# A helical minibinder against a DinB-like protein

The target is a DinB-like domain-containing protein from Bacteroidota: MLQPVYQQLDTISDLLSEFDAKAPSVSEASVGWHLEHLLLVNGRVAEALIQSNPADYQWTFNLKKSIVLFIKRIPRGKAKAPKTARPEGNQSPEDLRNRIPGLKEKLAGLTKLHPNANFQHPFFGMLNLKTTIRFLFVHNQHHLKIVQDILAQKP

The starting minibinder has 73 residues: MTEEEREIVIEIALKVIREFKAYQGGENISEEQLSDLIYEALKIFAEIFEGELSEYMELFDEIKEKGLKILDQ

Co-folded model of the target and the binder:
Amino acid sequence: MLQPVYQQLDTISDLLSEFDAKAPSVSEASVGWHLEHLLLVNGRVAEALIQSNPADYQWTFNLKKSIVLFIKRIPRGKAKAPKTARPEGNQSPEDLRNRIPGLKEKLAGLTKLHPNANFQHPFFGMLNLKTTIRFLFVHNQHHLKIVQDILAQKP
Amino acid sequence: MTEEEREIVIEIALKVIREFKAYQGGENISEEQLSDLIYEALKIFAEIFEGELSEYMELFDEIKEKGLKILDQ
Repeated sequence: MLQPVYQQLDTISDLLSEFDAKAPSVSEASVGWHLEHLLLVNGRVAEALIQSNPADYQWTFNLKKSIVLFIKRIPRGKAKAPKTARPEGNQSPEDLRNRIPGLKEKLAGLTKLHPNANFQHPFFGMLNLKTTIRFLFVHNQHHLKIVQDILAQKP
Repeated sequence: MTEEEREIVIEIALKVIREFKAYQGGENISEEQLSDLIYEALKIFAEIFEGELSEYMELFDEIKEKGLKILDQ
């Protein structure tokens, strides 16, 4: 379950060498922005799971959640990142790379959580442990594809 | 639309209908509610695959027919 997310973090680490790359036709944000955004989200979501009360979990129907997580794709350009997930833009590639080992260690700790550890997603609602990890993978994949498209446009 | 994309859309739409039925419990689900759910699902598929909604709407009747059978179970 977590192994694909670990691989995505390794990919993020490798792509930090391309930190400044931009392609406005693909995204208003640089590669660096997307990569920092991913590290912020993975960290915040992992912390939310760790601090959650499993007794609070209730499964609910949500159409977009079901489709997005079944098909493993997020539509582009429909939602802005919450302010708490927006990079400040003042961290170096080295600063970001140095955060990854600690983040991987935190994610590894998720395997010990109760299955009903939970995260409140602003659009999908309350997600349990398994569904939240699936969300992280899909969310990481979404931004990494944008990064790949930015890099494909480089002269 | 490729045949593979068609099969994926139908498969996932039916899974969504089953989840919706389970969420409603013993409440009756009207044909109108099913139609609205399928329409909204097809809009999301069109957005994800970056395609024309009209192409995805070609699947509406098949999904609805199969969906009605699911609701009767």

The site is a largely hydrophobic stretch of target helix, bearing L63, K64, S66, I67, V68, F70 and I71, together with the loops on either side. One loop presents W59, T60 and F61, and the other R73 and P75. All structures and binding effects described here are computed, and none is measured.

Helix 1 of the binder runs from target F70 and I71 to the aromatic loop, engaging them through I12, K15, V16, E19, F20 and Y23. Helix 2 spans target F61 to P75 with L37, I44, F45, E47, I48 and F49. Each design is built on, and compared with, the best so far, called the baseline.

## The hydrophobic faces of the two helices

In the starting binder, I12V, E40F and F45Y together are predicted to reduce binding sharply. In the baseline, binder I12 rests against target F70 and I71, F45 meets target I67 and I71, and E40 only grazes target L63. The variant cannot be placed reliably on the target, so its contacts are unknown. A tyrosine hydroxyl may be costly to bury among isoleucines, but the three mutations cannot be judged separately.

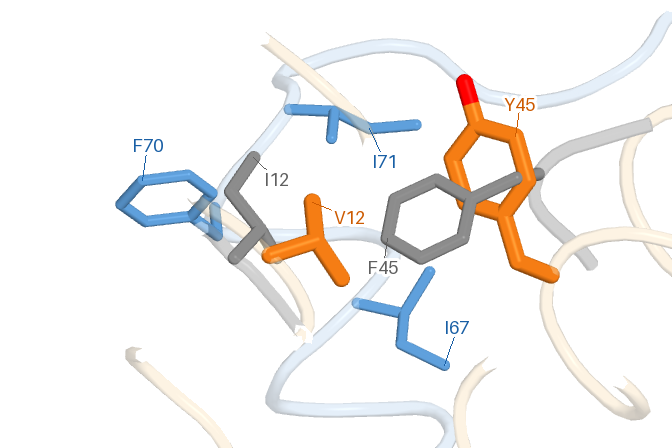
Binder mutations I12V and F45Y near target I67, F70 and I71, with old side chains gray, new ones orange and target residues blue. Only one of the repeated predictions is pictured each time, with dashes for its possible hydrogen bonds; the discussion ignores those that don't recur across predictions.

Carrying E19W, F20L and E47H, the binder is expected to bind far worse than the baseline. Binder E19 hydrogen-bonds to target S66 and lies against W59, F61 and F70, while binder F20 and E47 touch target F61 and P75, respectively. No dependable complex emerges for the variant. Replacing a hydrogen-bond acceptor with a bulky indole is one possible cause, and losing the ring beside F61 is another.

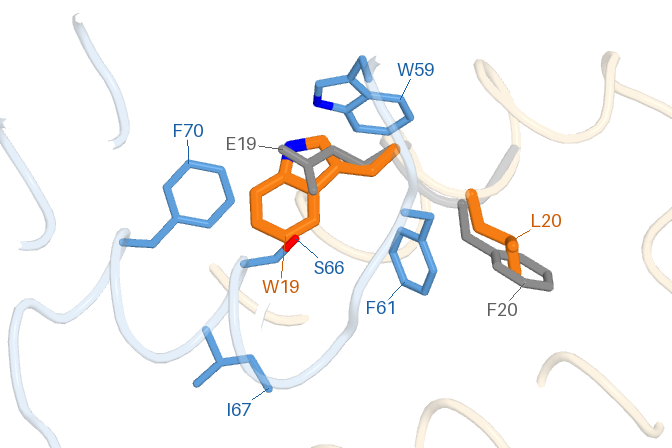
E19W and F20L, laid onto the baseline pose, with target W59, F61, S66, I67 and F70.

If V16R, F45E and I48L are engineered into this binder, the target is predicted to find it a much looser partner. The original side chains all make nonpolar contacts: V16 with target F61, F45 with I67 and I71, and I48 with I71, R73 and P75. The variant's binding mode is uncertain. The new charges probably face surfaces that cannot repay them for shedding water.

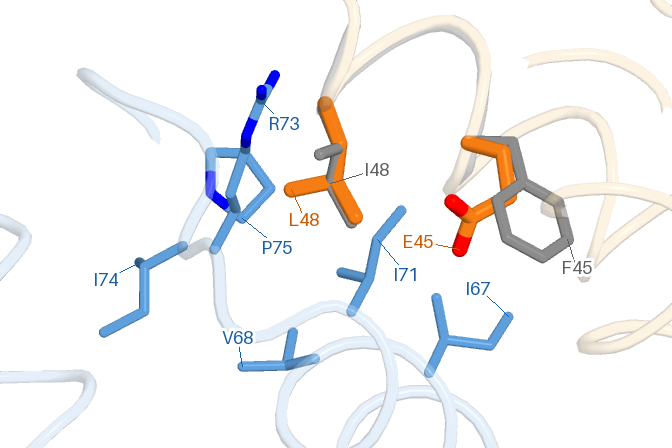
I48L and F45E, laid onto the baseline pose, with target I67, V68, I71, R73, I74 and P75.

Carrying V16A, F45L and E47R, the modelled complex appears far less stable than the baseline. Binder A16 only skims target F61, which valine meets closely, and L45 keeps target I67 but loses I71. R47 gives up target P75 for a glancing approach to K78. Although binder I12 gains target I67, the result suggests that hydrophobic side chains must also be large enough to reach their partners.

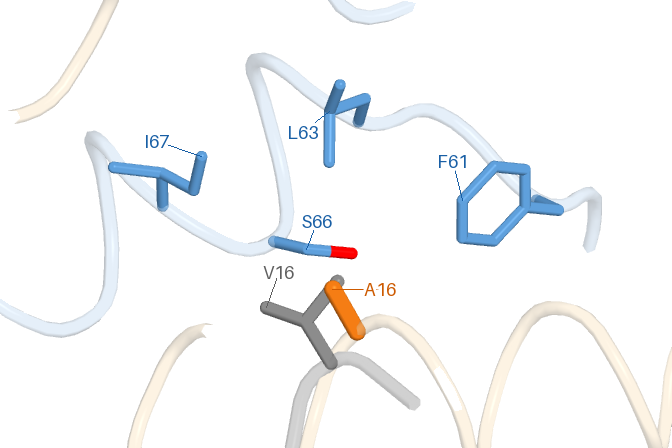
V16A with target F61, L63, S66 and I67.

## Beside target F61 and F70

In this binder, still the starting sequence, F20Y is predicted to leave binding about the same. Tyrosine sits against target F61 as phenylalanine does, so the ring contact survives and the hydroxyl seems tolerated. The baseline stays as it is.

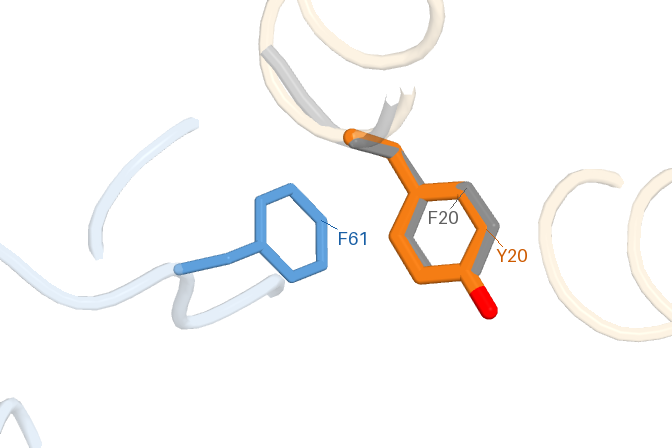
F20Y beside target F61.

Carrying K15R, the binder is computed to bind worse than the baseline. Both long, basic side chains lie against target F70. Elsewhere, binder I12 gains target I67 and V16 gains target L63, while binder L37 loses L63. These mixed shifts do not clearly explain the decline.

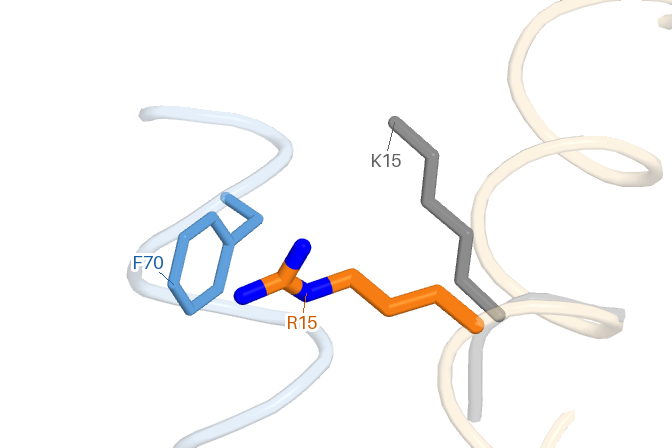
K15R beside target F70.

## Around target I67

If I44D is engineered into this binder, the target is expected to find it a far looser partner. Binder I44 nestles against target L63, K64 and I67, and with aspartate there, no trustworthy arrangement of the complex is found. This single mutation isolates the position. A short carboxylate probably suits the leucine and isoleucine poorly, even with a lysine nearby.

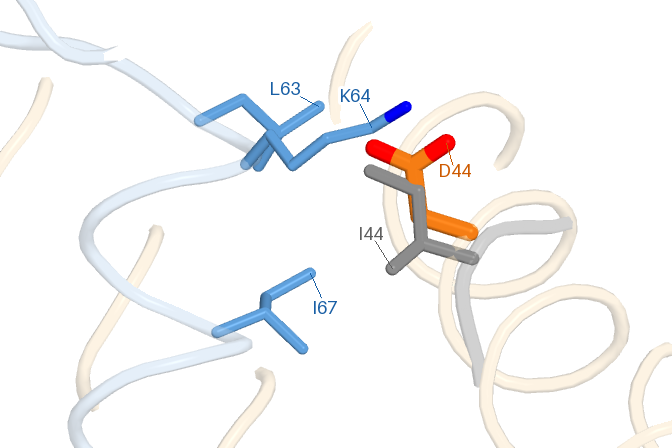
I44D, laid onto the baseline pose, with target L63, K64 and I67.

Carrying I12T, the modelled complex appears more stable than the baseline. Threonine retains target F70 and I71 and adds I67, while binder E11 now reaches target F70 and V16 reaches target L63. Threonine is β-branched like isoleucine but smaller, which may let helix 1 settle more snugly. The similarly sized valine appears only alongside other mutations, so the roles of size and hydroxyl remain unresolved. I12T is carried forward as the new baseline.

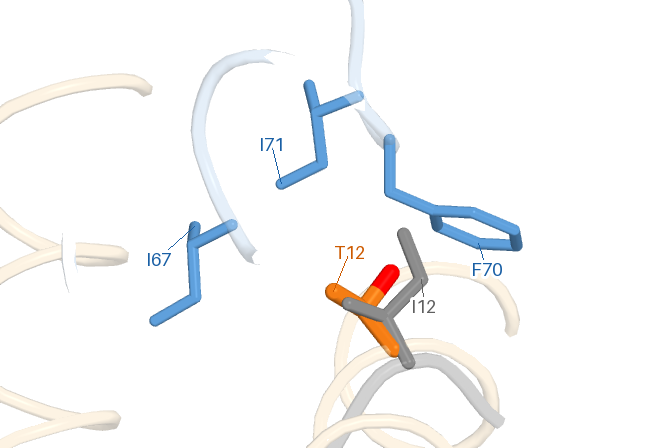
I12T with target I67, F70 and I71.

## The rim of the interface

In this T12 binder, K15R makes little predicted difference to binding. Arginine again takes over lysine's contact with target F70, now with no shifts elsewhere. Its effect seems to depend on the surrounding sequence, but it helps in neither setting.

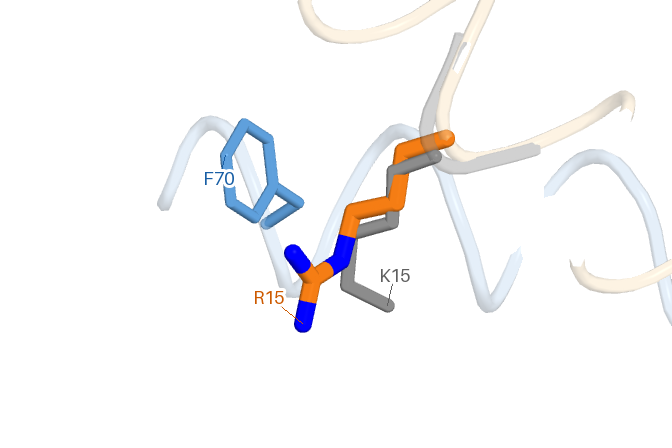
K15R in the T12 binder, beside target F70.

Carrying K15R, D36N and E40D, the binder is expected to bind much like the baseline. Position 15 stays on target F70, position 36 has no lasting target contact with either side chain, and position 40 still only brushes target L63. Removing one acid and shortening another probably matters little so far out on the edge.

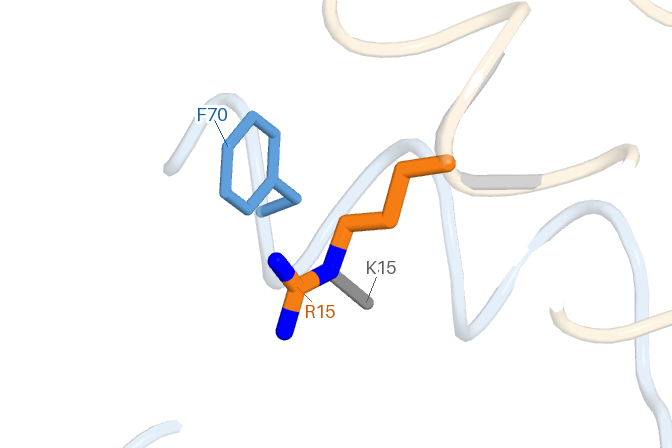
K15R from the triple mutant, with target F70.

If E27K is engineered into this binder, the target is predicted to find it an essentially unchanged partner. Position 27 lies in a binder loop, where neither glutamate nor lysine consistently reaches the target. That separation likely explains why a charge reversal is tolerated.

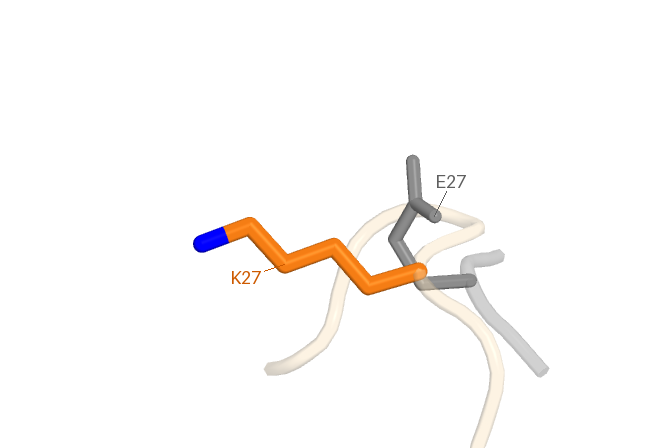
E27K, with no target residue close enough to be drawn.

Carrying Y23F, the computed complex appears about as stable as the baseline. Either ring covers target W59, T60 and F61, which suggests that the hydroxyl contributes little. The baseline continues with I12T alone.

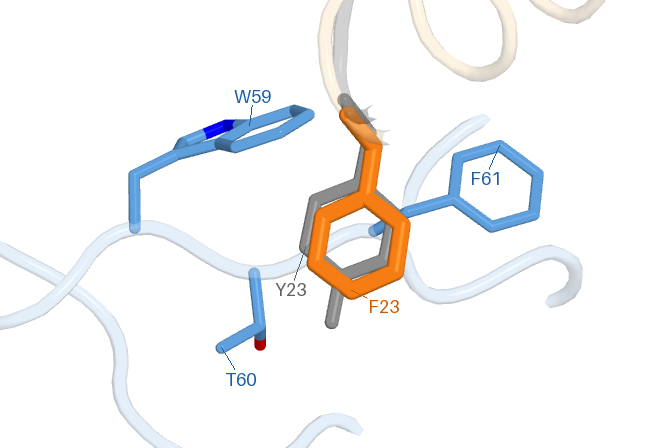
Y23F with target W59, T60 and F61.

## Toward the target's flanking loops

In this binder, E11K, F20Y and E47A together are predicted to boost binding. K11 keeps the contact with target F70, and Y20 that with F61. Binder E47 touches target P75 and K78 in the baseline, whereas alanine retains only P75. Binder V16 gains target I67, and binder I8 parts from target I71.

These contacts do not readily explain the gain. F20Y alone is neutral in the starting sequence, which hints at the two replaced glutamates, but neither replacement is isolated. All three mutations enter the baseline.

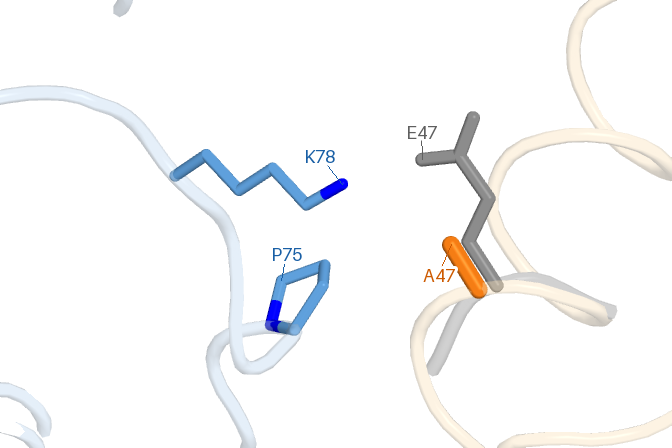
E47A with target P75 and K78.

Carrying E19R, I44T and F45L, the binder is predicted to bind worse than this new baseline. R19 preserves the hydrogen bond to target S66 and the contact with F61, but loses W59. T44 holds target I67 while releasing L63 and K64. L45 still meets target I67 and I71, and binder L37 regains target L63. Thinner coverage at positions 19 and 44 is a plausible cause, although the smaller side chain at 45 may contribute.

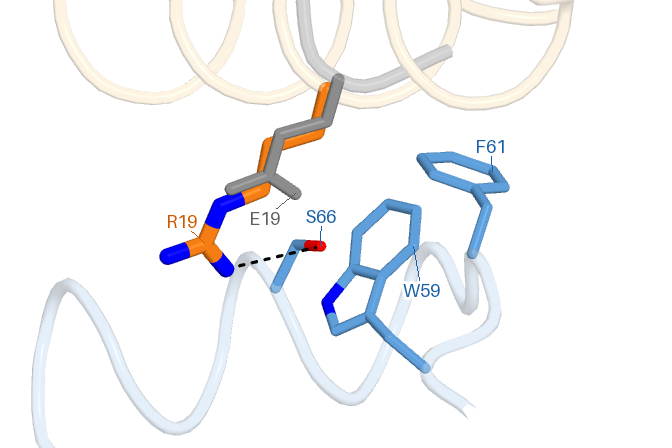
E19R with target W59, F61 and S66.

## The edge of helix 2 and the binder loop

If E40D is engineered into this binder, the target is expected to hold it about as tightly as before. Both acids make only a marginal approach to target L63, so shortening the side chain apparently costs little. E40 is retained.

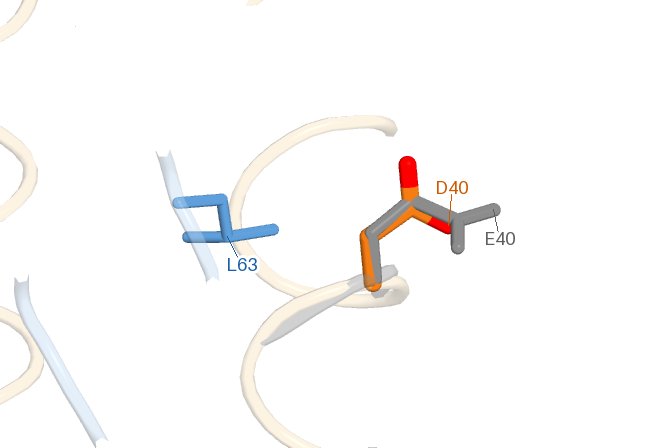
E40D near target L63.

Carrying E27K, the modelled complex appears about as stable as the current baseline. Again, neither side chain forms a persistent contact with the target, consistent with a loop position outside the interface. The mutation is not kept.

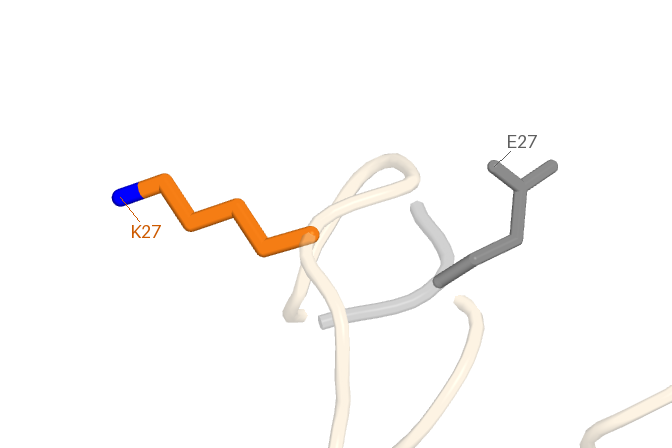
E27K, with the old binder laid onto the new pose and no target residue near enough to be drawn.

## The interface as a whole

The best design carries E11K, I12T, F20Y and E47A. It is predicted to bind better than the start, and its interface is modelled with confidence.

Its sequence is: MTEEEREIVIKTALKVIREYKAYQGGENISEEQLSDLIYEALKIFAAIFEGELSEYMELFDEIKEKGLKILDQ

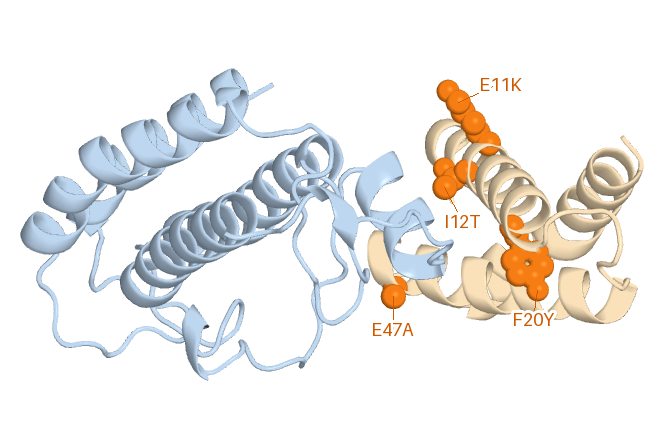
The final complex, with the target pale blue, the binder pale orange and the side chains changed by E11K, I12T, F20Y and E47A as orange spheres.

The predictions favor a well-filled nonpolar face over target F61, L63, I67, F70 and I71. Helix 2 supplies bulky hydrophobes at I44, F45, I48 and F49. The evidence is most direct for I44, since positions 45 and 48 change only in combinations and F49 is untested.

On helix 1, the favored arrangement has a compact threonine at 12, valine at 16, and a glutamate at 19 that hydrogen-bonds to target S66 while reaching W59 and F61. Aromatic rings at 20 and 23 meet the target's aromatic loop, and phenylalanine or tyrosine serves at either. At the rim, the best design places lysines at 11 and 15 against target F70, and alanine at 47 beside target P75.

The predictions disfavor aspartate at 44, as well as combinations that put charges at 16 and 45, shrink the hydrophobes at 16, 44 or 45, or replace E19. The polar substitutions tried at binder positions 27, 36 and 40 offer little expected gain.